Nanobody design against a DUF4936 family protein from Undibacterium

The most distinctive residue of this site is an arginine at the end of a strand, where the sheet gives way to a loop. It is the second of two arginines in a row, and it sits beside a patch of tyrosine, methionine, valine and phenylalanine on the strands. A binder here has to deal with positive charge and a greasy surface at once. The target is a DUF4936 family protein from Undibacterium, and the binder is a nanobody. All structures and outcomes below come from computation, not from experiment, and may be mistaken.

Target sequence: MDCYVYFKTPQAQAAQVLQEQALWQQAIAAQLGCQGKLQRRPEIRDGLQTWMEVYRDVPPDFPARLSALLASQSLPLLNSVPRHQELFVDC

Starting nanobody: QVQLVESGGGLVRTGGSLRLSCAASGSDVWILIAKWYRQAPGLQREWIATIDVLGDVKYASSVEGRFTGSRENEETVYLYLNNLEPEDTAVYYCEVRVMGRETPYWGQGTQVTVSS

Predicted complex (target, then binder):
Amino acid sequence: MDCYVYFKTPQAQAAQVLQEQALWQQAIAAQLGCQGKLQRRPEIRDGLQTWMEVYRDVPPDFPARLSALLASQSLPLLNSVPRHQELFVDC
Amino acid sequence: QVQLVESGGGLVRTGGSLRLSCAASGSDVWILIAKWYRQAPGLQREWIATIDVLGDVKYASSVEGRFTGSRENEETVYLYLNNLEPEDTAVYYCEVRVMGRETPYWGQGTQVTVSS
Repeated sequence: MDCYVYFKTPQAQAAQVLQEQALWQQAIAAQLGCQGKLQRRPEIRDGLQTWMEVYRDVPPDFPARLSALLASQSLPLLNSVPRHQELFVDC
Repeated sequence: QVQLVESGGGLVRTGGSLRLSCAASGSDVWILIAKWYRQAPGLQREWIATIDVLGDVKYASSVEGRFTGSRENEETVYLYLNNLEPEDTAVYYCEVRVMGRETPYWGQGTQVTVSS
């Protein structure tokens, strides 16, 4: 199962997004044993950047564990924005 | 709403090459998963390749080594068809899952015809 998480932030927050994401990916690797990859659209739409966290080959409980882990972290920007999870399985 | 257009099909000789394109247009489009399929007359639709959001590709064994999928950007993917044989003759389709849309989108298909 693959888990994609997208969220949108104002362009002015890009540096803070990258700072928090570095800490976030470290916490995920340490506590969930998963390495995510961060993608961003090059285009800015309505003053917002769109970011995508990509996690491959994760167990079925990973989306719930990811959300719980984030809530426990001191990552104010990442905890303040709506996050949207999309799950994919091979057929 | 999203519109999806396949293009790049045509008539080629055995051993020829083509590049198929699958382009999505609409508001805030990001293709998360693109799948290429083909269907020859009277046969069931055949899965060929899957391209993920990072541009990594999985292939059906029937085309591995001859076909190459790639991601151009968030809105466009390609399928390169090399060393074509008459059995590759089919209508080629792409199916895409777009960020924030619940159902997949399909194009109308593009015809590939390989002559001997």

Residues are numbered sequentially along each chain. The distinctive arginine is the target's Arg41. In the starting model, the binder's first loop (CDR1) met it with Asp28, the backbone of Val29 and Trp30, while Leu32 and Ile33 covered the target's Tyr4 and Phe88. In the second loop (CDR2), Asp52, Val53, Leu54 and Asp56 lay around the target's Val54 and Arg56. In the third (CDR3), Arg97 lay against Phe88, Met99 sat among Tyr6, Thr50 and Met52, and the backbone of Gly100 hydrogen-bonded to Glu86. Each step below changed the parent, meaning the best design so far.

Step 1 put glutamine in place of Asp28 and tyrosine in place of Val29, both in CDR1. Asp28 had formed salt bridges with the target's Lys8 and Arg41, and the backbone of Val29 had hydrogen-bonded to Arg41. The predicted effect was strongly negative, and the parent stayed. The model gave no reliable placement for the new side chains. Losing the negative charge opposite two positive residues may have contributed, but the two mutations were not separated.

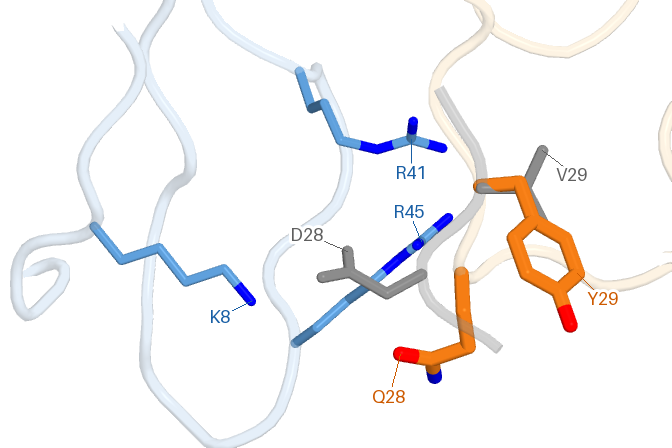
Asp28 to glutamine and Val29 to tyrosine, near the target's Lys8, Arg41 and Arg45, with the old side chains in gray, the new ones in orange and the target's residues in blue. Dashes in these pictures mark polar contacts in a single prediction; the text counts only contacts that most of the models share.

Step 2 tested glutamate in place of Asp52 in CDR2, a residue that had formed a salt bridge with the target's Arg56. This mutation had a negative predicted effect, so the parent was kept. Glu52 still paired with Arg56, but its longer side chain also came close to the target's Asp2 and Asp90. Repulsion between like charges is the likely cost.

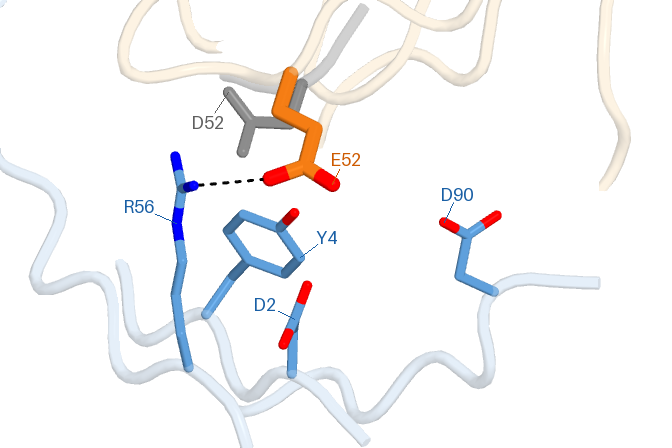
Asp52 to glutamate, with the target's Asp2, Tyr4, Arg56 and Asp90.

Step 3 combined asparagine in place of Leu32 with serine in place of Asp52. Leu32, in CDR1, had rested against the target's Tyr4, Met52 and Phe88; Asp52 had paired with Arg56. For the pair, the predicted effect was negative and large, and neither was carried forward. No dependable contacts could be read for either new residue. A polar asparagine probably suits that greasy pocket poorly, though the share of each mutation is unknown.

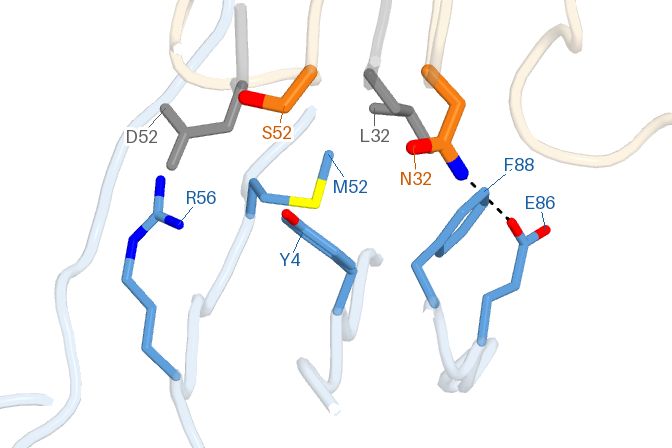
Leu32 to asparagine and Asp52 to serine, with the target's Tyr4, Met52, Arg56, Glu86 and Phe88.

Step 4 changed two CDR2 residues: isoleucine in place of Leu54, which had touched the target's Gln39, Val54 and Arg56, and asparagine in place of Asp56, which had both lain against Arg56 and formed a salt bridge with it. Again the predicted effect was strongly negative, and the parent remained. Ile54 kept Gln39 and Val54 but lost Arg56, and Asn56 made only marginal contact with that arginine. The missing charge at position 56 is a plausible cause, but the isoleucine may share the blame.

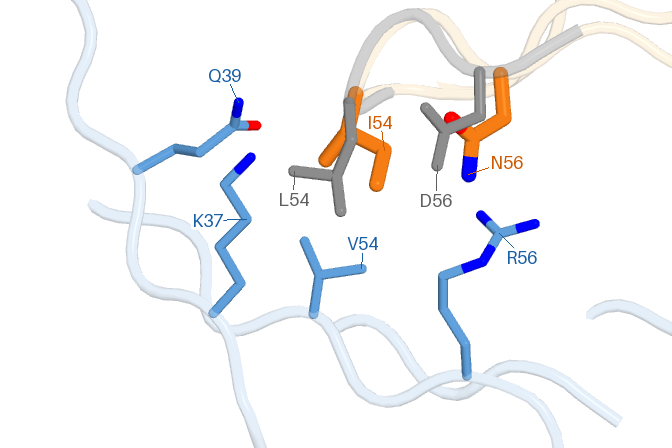
Leu54 to isoleucine and Asp56 to asparagine, with the target's Lys37, Gln39, Val54 and Arg56.

Step 5 placed phenylalanine in place of Ile33 in CDR1 and leucine in place of Val53 in CDR2. Ile33 had touched the target's Tyr4 and Phe88, and Val53 had touched Tyr4 and Val54. Here the predicted effect was positive, and the double mutant became the new parent. Phe33 held the same two aromatic neighbors, while Leu53 kept Tyr4 and reached Gln39 and Met52 instead of Val54. Larger hydrophobic side chains probably fill this surface better; which of the two mattered more was not tested.

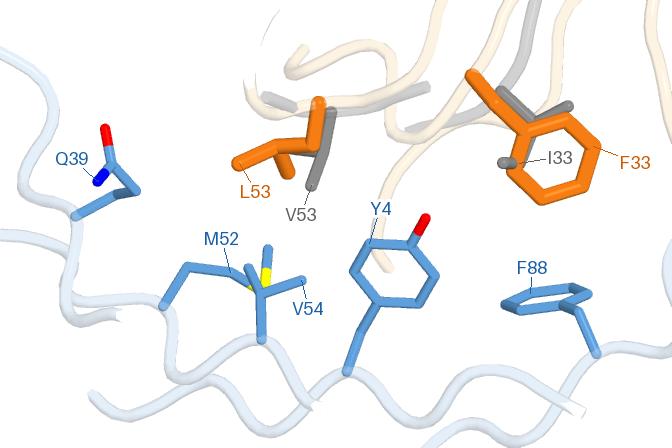
Ile33 to phenylalanine and Val53 to leucine, with the target's Tyr4, Gln39, Met52, Val54 and Phe88.

Step 6 put threonine in place of Ser27 and serine in place of Asp28. Ser27 had no steady contact with the target, whereas Asp28 still bridged Lys8 and Arg41. The pair brought a large negative predicted effect, and the parent was unchanged. The model did not settle on a trustworthy arrangement for the new residues. The likelier culprit is the lost charge at position 28, although the threonine was not tested alone.

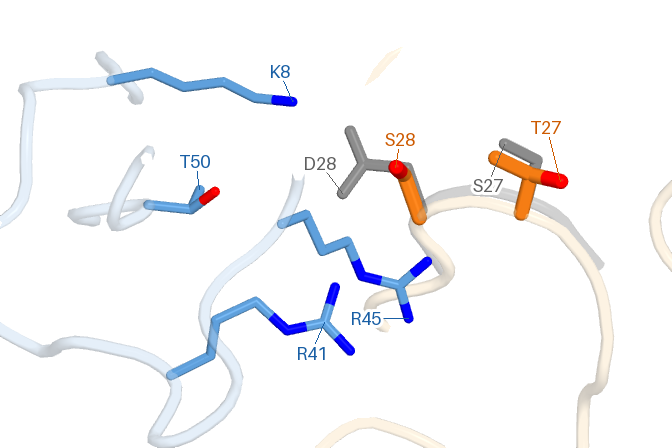
Ser27 to threonine and Asp28 to serine, laid onto the earlier design's pose, with the target's Lys8, Arg41, Arg45 and Thr50.

Step 7 was a single mutation, methionine in place of Leu32, the CDR1 residue in contact with the target's Tyr4, Met52 and Phe88. Its predicted effect was strongly negative, leaving the parent as it was. Met32 still touched Tyr4 and Phe88 but no longer Met52. The longer, more flexible side chain may fit this spot less well, yet one lost contact hardly explains so large a drop.

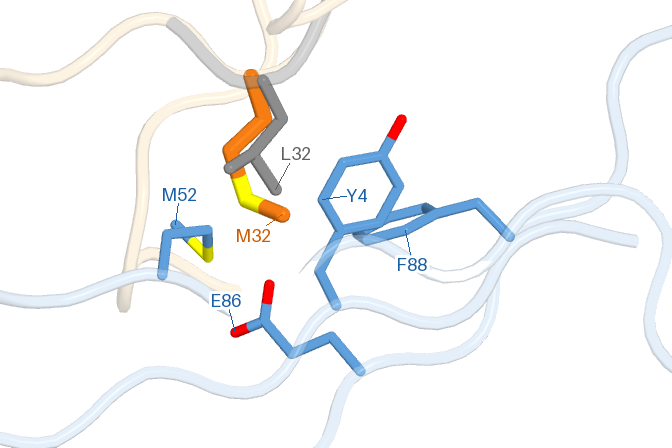
Leu32 to methionine, with the target's Tyr4, Met52, Glu86 and Phe88.

Step 8 turned to CDR3, with arginine in place of Met99, which had sat against the target's Tyr6, Thr50 and Met52. The predicted effect proved negative by a wide margin, and the parent held. Arg99 could not be placed with any certainty. Bringing a full positive charge to a largely hydrophobic spot was probably costly.

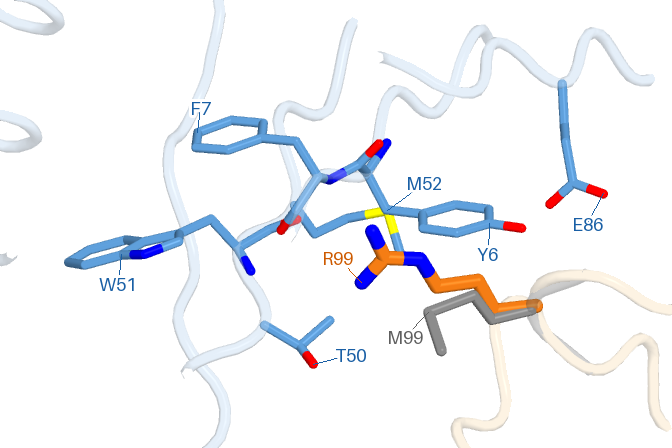
Met99 to arginine, laid onto the earlier design's pose, with the target's Tyr6, Phe7, Thr50, Trp51, Met52 and Glu86.

Step 9 tried methionine in place of Leu54 in CDR2. In this parent, Leu54 touched the target's Lys37, Gln39, Val54 and Arg56. A negative predicted effect followed, and the mutation was dropped. Met54 kept only Gln39 and Val54. Elsewhere, Trp30 lost Arg40, Asp56 no longer lay against Arg56, and Glu75, in the framework, lost its salt bridge with Arg41. The compact, branched leucine may simply fit better here.

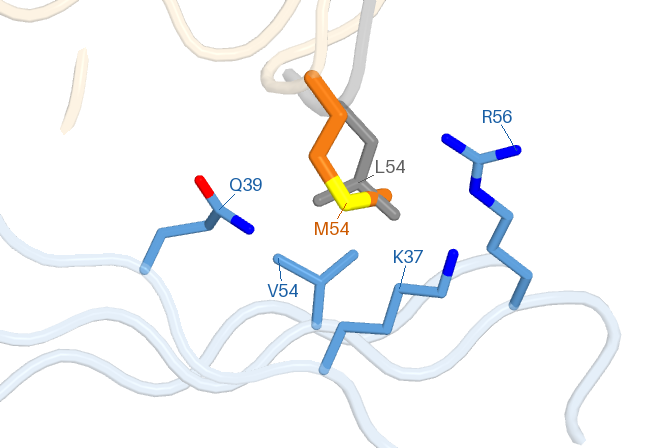
Leu54 to methionine, with the target's Lys37, Gln39, Val54 and Arg56.

Step 10 joined methionine in place of Phe33 with threonine in place of Gly100. Phe33 had covered the target's Tyr4 and Phe88, and the backbone of Gly100 had hydrogen-bonded to Glu86. Together they gave a strongly negative predicted effect, so the parent stood. Neither new residue had a well-defined position. Loss of an aromatic ring beside two others, or a side chain added where glycine had none, could each be to blame.

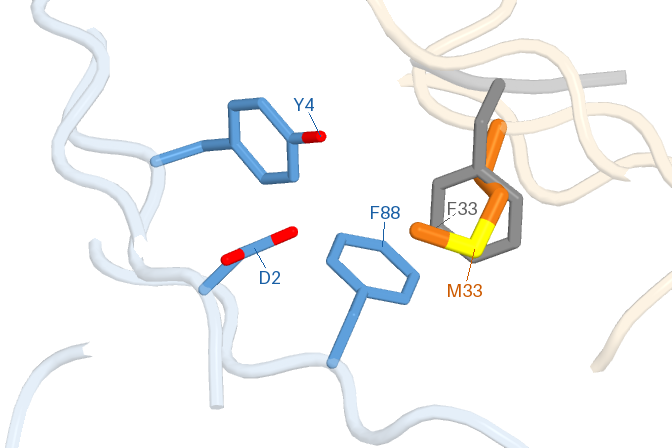
Phe33 to methionine, with the target's Asp2, Tyr4 and Phe88.

Step 11 put asparagine in place of Trp30, the CDR1 residue that spanned the target's Gln39, Arg40, Arg41, Thr50 and Met52. Strongly negative was the predicted effect, and the parent was retained. The model offered no firm contacts for Asn30. A small polar side chain probably cannot cover the area that tryptophan did.

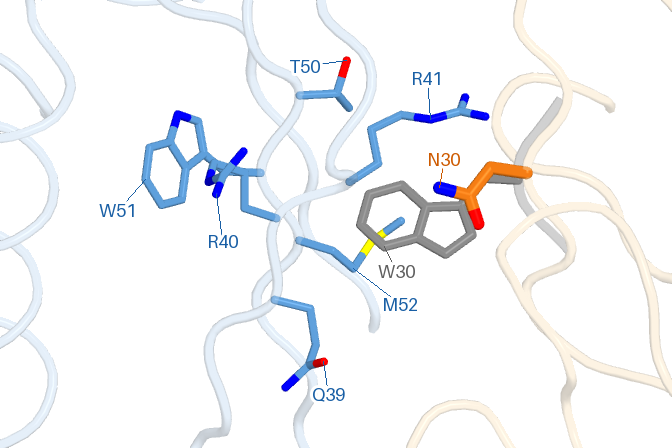
Trp30 to asparagine, laid onto the earlier design's pose, with the target's Gln39, Arg40, Arg41, Thr50, Trp51 and Met52.

Step 12 made two CDR2 mutations, methionine in place of Leu53 and tryptophan in place of Asp56. Leu53 had touched the target's Tyr4, Gln39 and Met52; Asp56 had lain against Arg56 and paired with its charge. The predicted effect was negative, again by a large amount, and the parent did not change. Contacts for both new residues were too uncertain to read. Tryptophan cannot replace the lost salt bridge, which may be part of the reason.

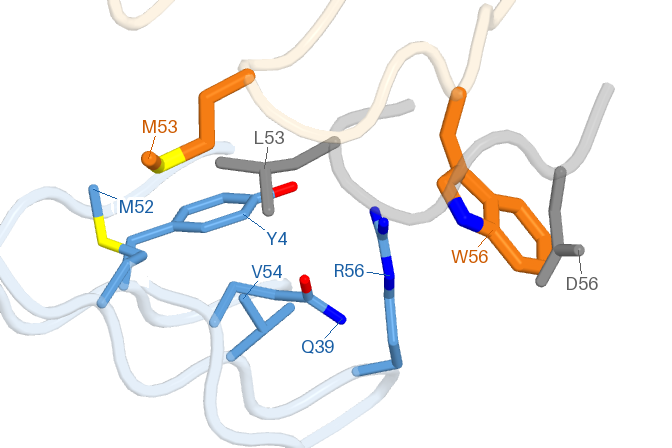
Leu53 to methionine and Asp56 to tryptophan, with the target's Tyr4, Gln39, Met52, Val54 and Arg56.

Step 13 paired isoleucine in place of Trp30 with serine in place of Asp56. The tryptophan had its broad contact with Gln39, Arg40, Arg41, Thr50 and Met52 of the target, and the aspartate its salt bridge with Arg56. The combination had a strongly negative predicted effect and was set aside. Neither side chain was confidently positioned. Isoleucine is much smaller than tryptophan and serine carries no charge, so either loss might account for it.

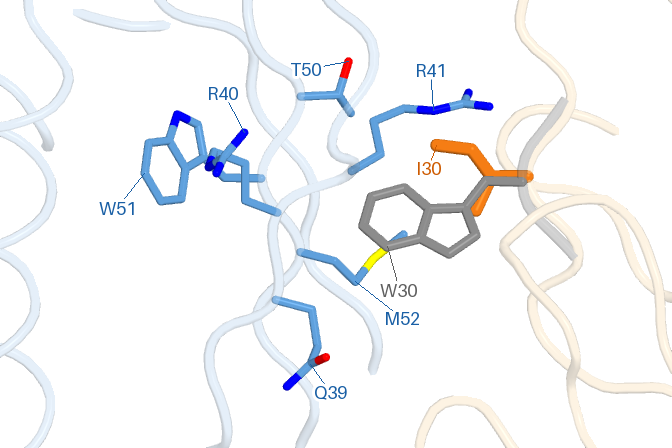
Trp30 to isoleucine, laid onto the earlier design's pose, with the target's Gln39, Arg40, Arg41, Thr50, Trp51 and Met52.

Step 14 brought isoleucine in place of Gly26 and valine in place of Asp28. Gly26 had no steady contact with the target; Asp28 held its salt bridges with Lys8 and Arg41. Once more the predicted effect was negative and large, and the parent survived. The new loop could not be modelled reliably. An uncharged valine facing two positive residues is a likely weakness, but replacing a glycine can also disturb a loop.

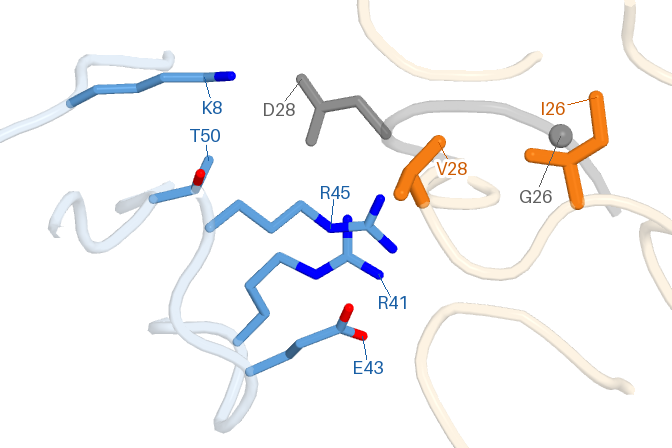
Gly26 to isoleucine and Asp28 to valine, laid onto the earlier design's pose, with the target's Lys8, Arg41, Glu43, Arg45 and Thr50.

Step 15 returned to CDR2 with glutamine in place of Asp52, whose contact was the salt bridge with the target's Arg56. The predicted effect was positive, and this design became the parent. Gln52 lay against Arg56 without a salt bridge, and the binder's Lys35 gained contact with Cys91. In exchange, Asp56 kept its salt bridge with Arg56 but no longer lay against it, and Glu75 lost its salt bridge with Arg45. A neutral side chain may suit a spot near the acidic Asp2 and Asp90.

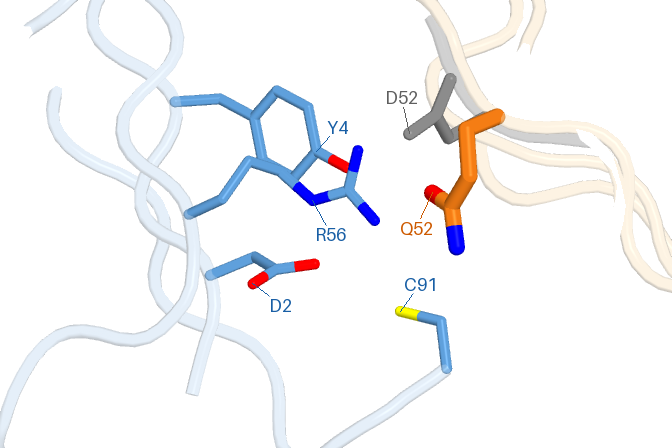
Asp52 to glutamine, with the target's Asp2, Tyr4, Arg56 and Cys91.

Step 16 placed tyrosine in place of Met99, the CDR3 residue lying among the target's Tyr6, Thr50 and Met52. The predicted effect was strongly negative, and the parent was kept. Tyr99 had no trustworthy placement. Its rigid, bulky ring may not fit where the flexible methionine did.

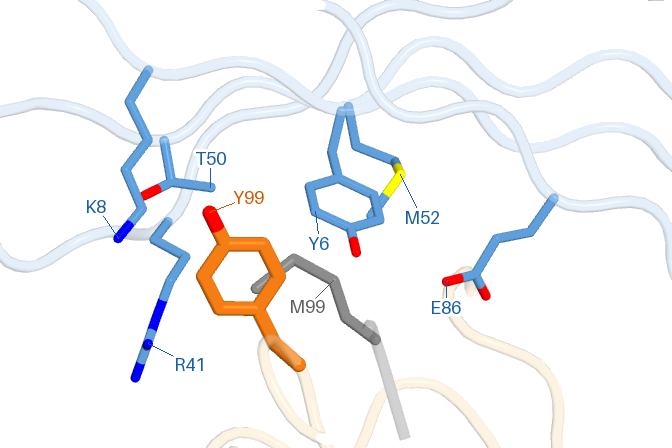
Met99 to tyrosine, with the target's Tyr6, Lys8, Arg41, Thr50, Met52 and Glu86.

The best design overall was therefore the one from step 15, which carries Phe33, Gln52 and Leu53. Its predicted gain over the starting nanobody was large.

Final nanobody: QVQLVESGGGLVRTGGSLRLSCAASGSDVWILFAKWYRQAPGLQREWIATIQLLGDVKYASSVEGRFTGSRENEETVYLYLNNLEPEDTAVYYCEVRVMGRETPYWGQGTQVTVSS

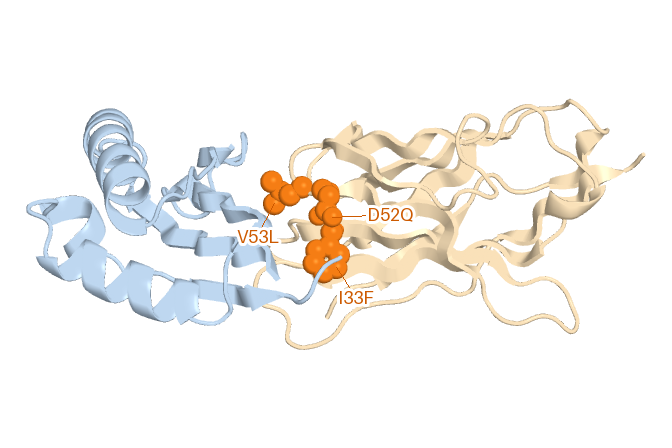
The whole final complex, with the target in pale blue, the binder in pale orange and the side chains that differ from the start as orange spheres.

For this target, the predictions favor a binder that joins a hydrophobic core to a few well-placed negative charges. The clearest lessons come from single mutations. Position 30 favors tryptophan, broad enough to span Gln39 to Arg41, Thr50 and Met52; asparagine did badly there. Position 32 favors leucine against Tyr4, Met52 and Phe88, and even methionine was poorly tolerated. Position 99 favors methionine, with neither arginine nor tyrosine an acceptable substitute. Position 54 favors leucine over methionine. At position 52, near Arg56, neutral glutamine was preferred to aspartate, and glutamate was worse than aspartate, so added negative charge close to Asp2 and Asp90 is best avoided.

Other lessons are less certain because mutations came together. Phenylalanine at 33 and leucine at 53 were favored as a pair. Aspartate at 28, facing Lys8 and Arg41, and aspartate at 56, facing Arg56, look worth keeping: every design that replaced either one fared much worse, though always with a second mutation alongside. Gly100, whose backbone meets Glu86, is also prudent to leave alone, since its only replacement came with a change at 33. In short, the predictions favor large hydrophobic side chains over the strands and acidic ones at 28 and 56, and they disfavor small or polar replacements in the hydrophobic core.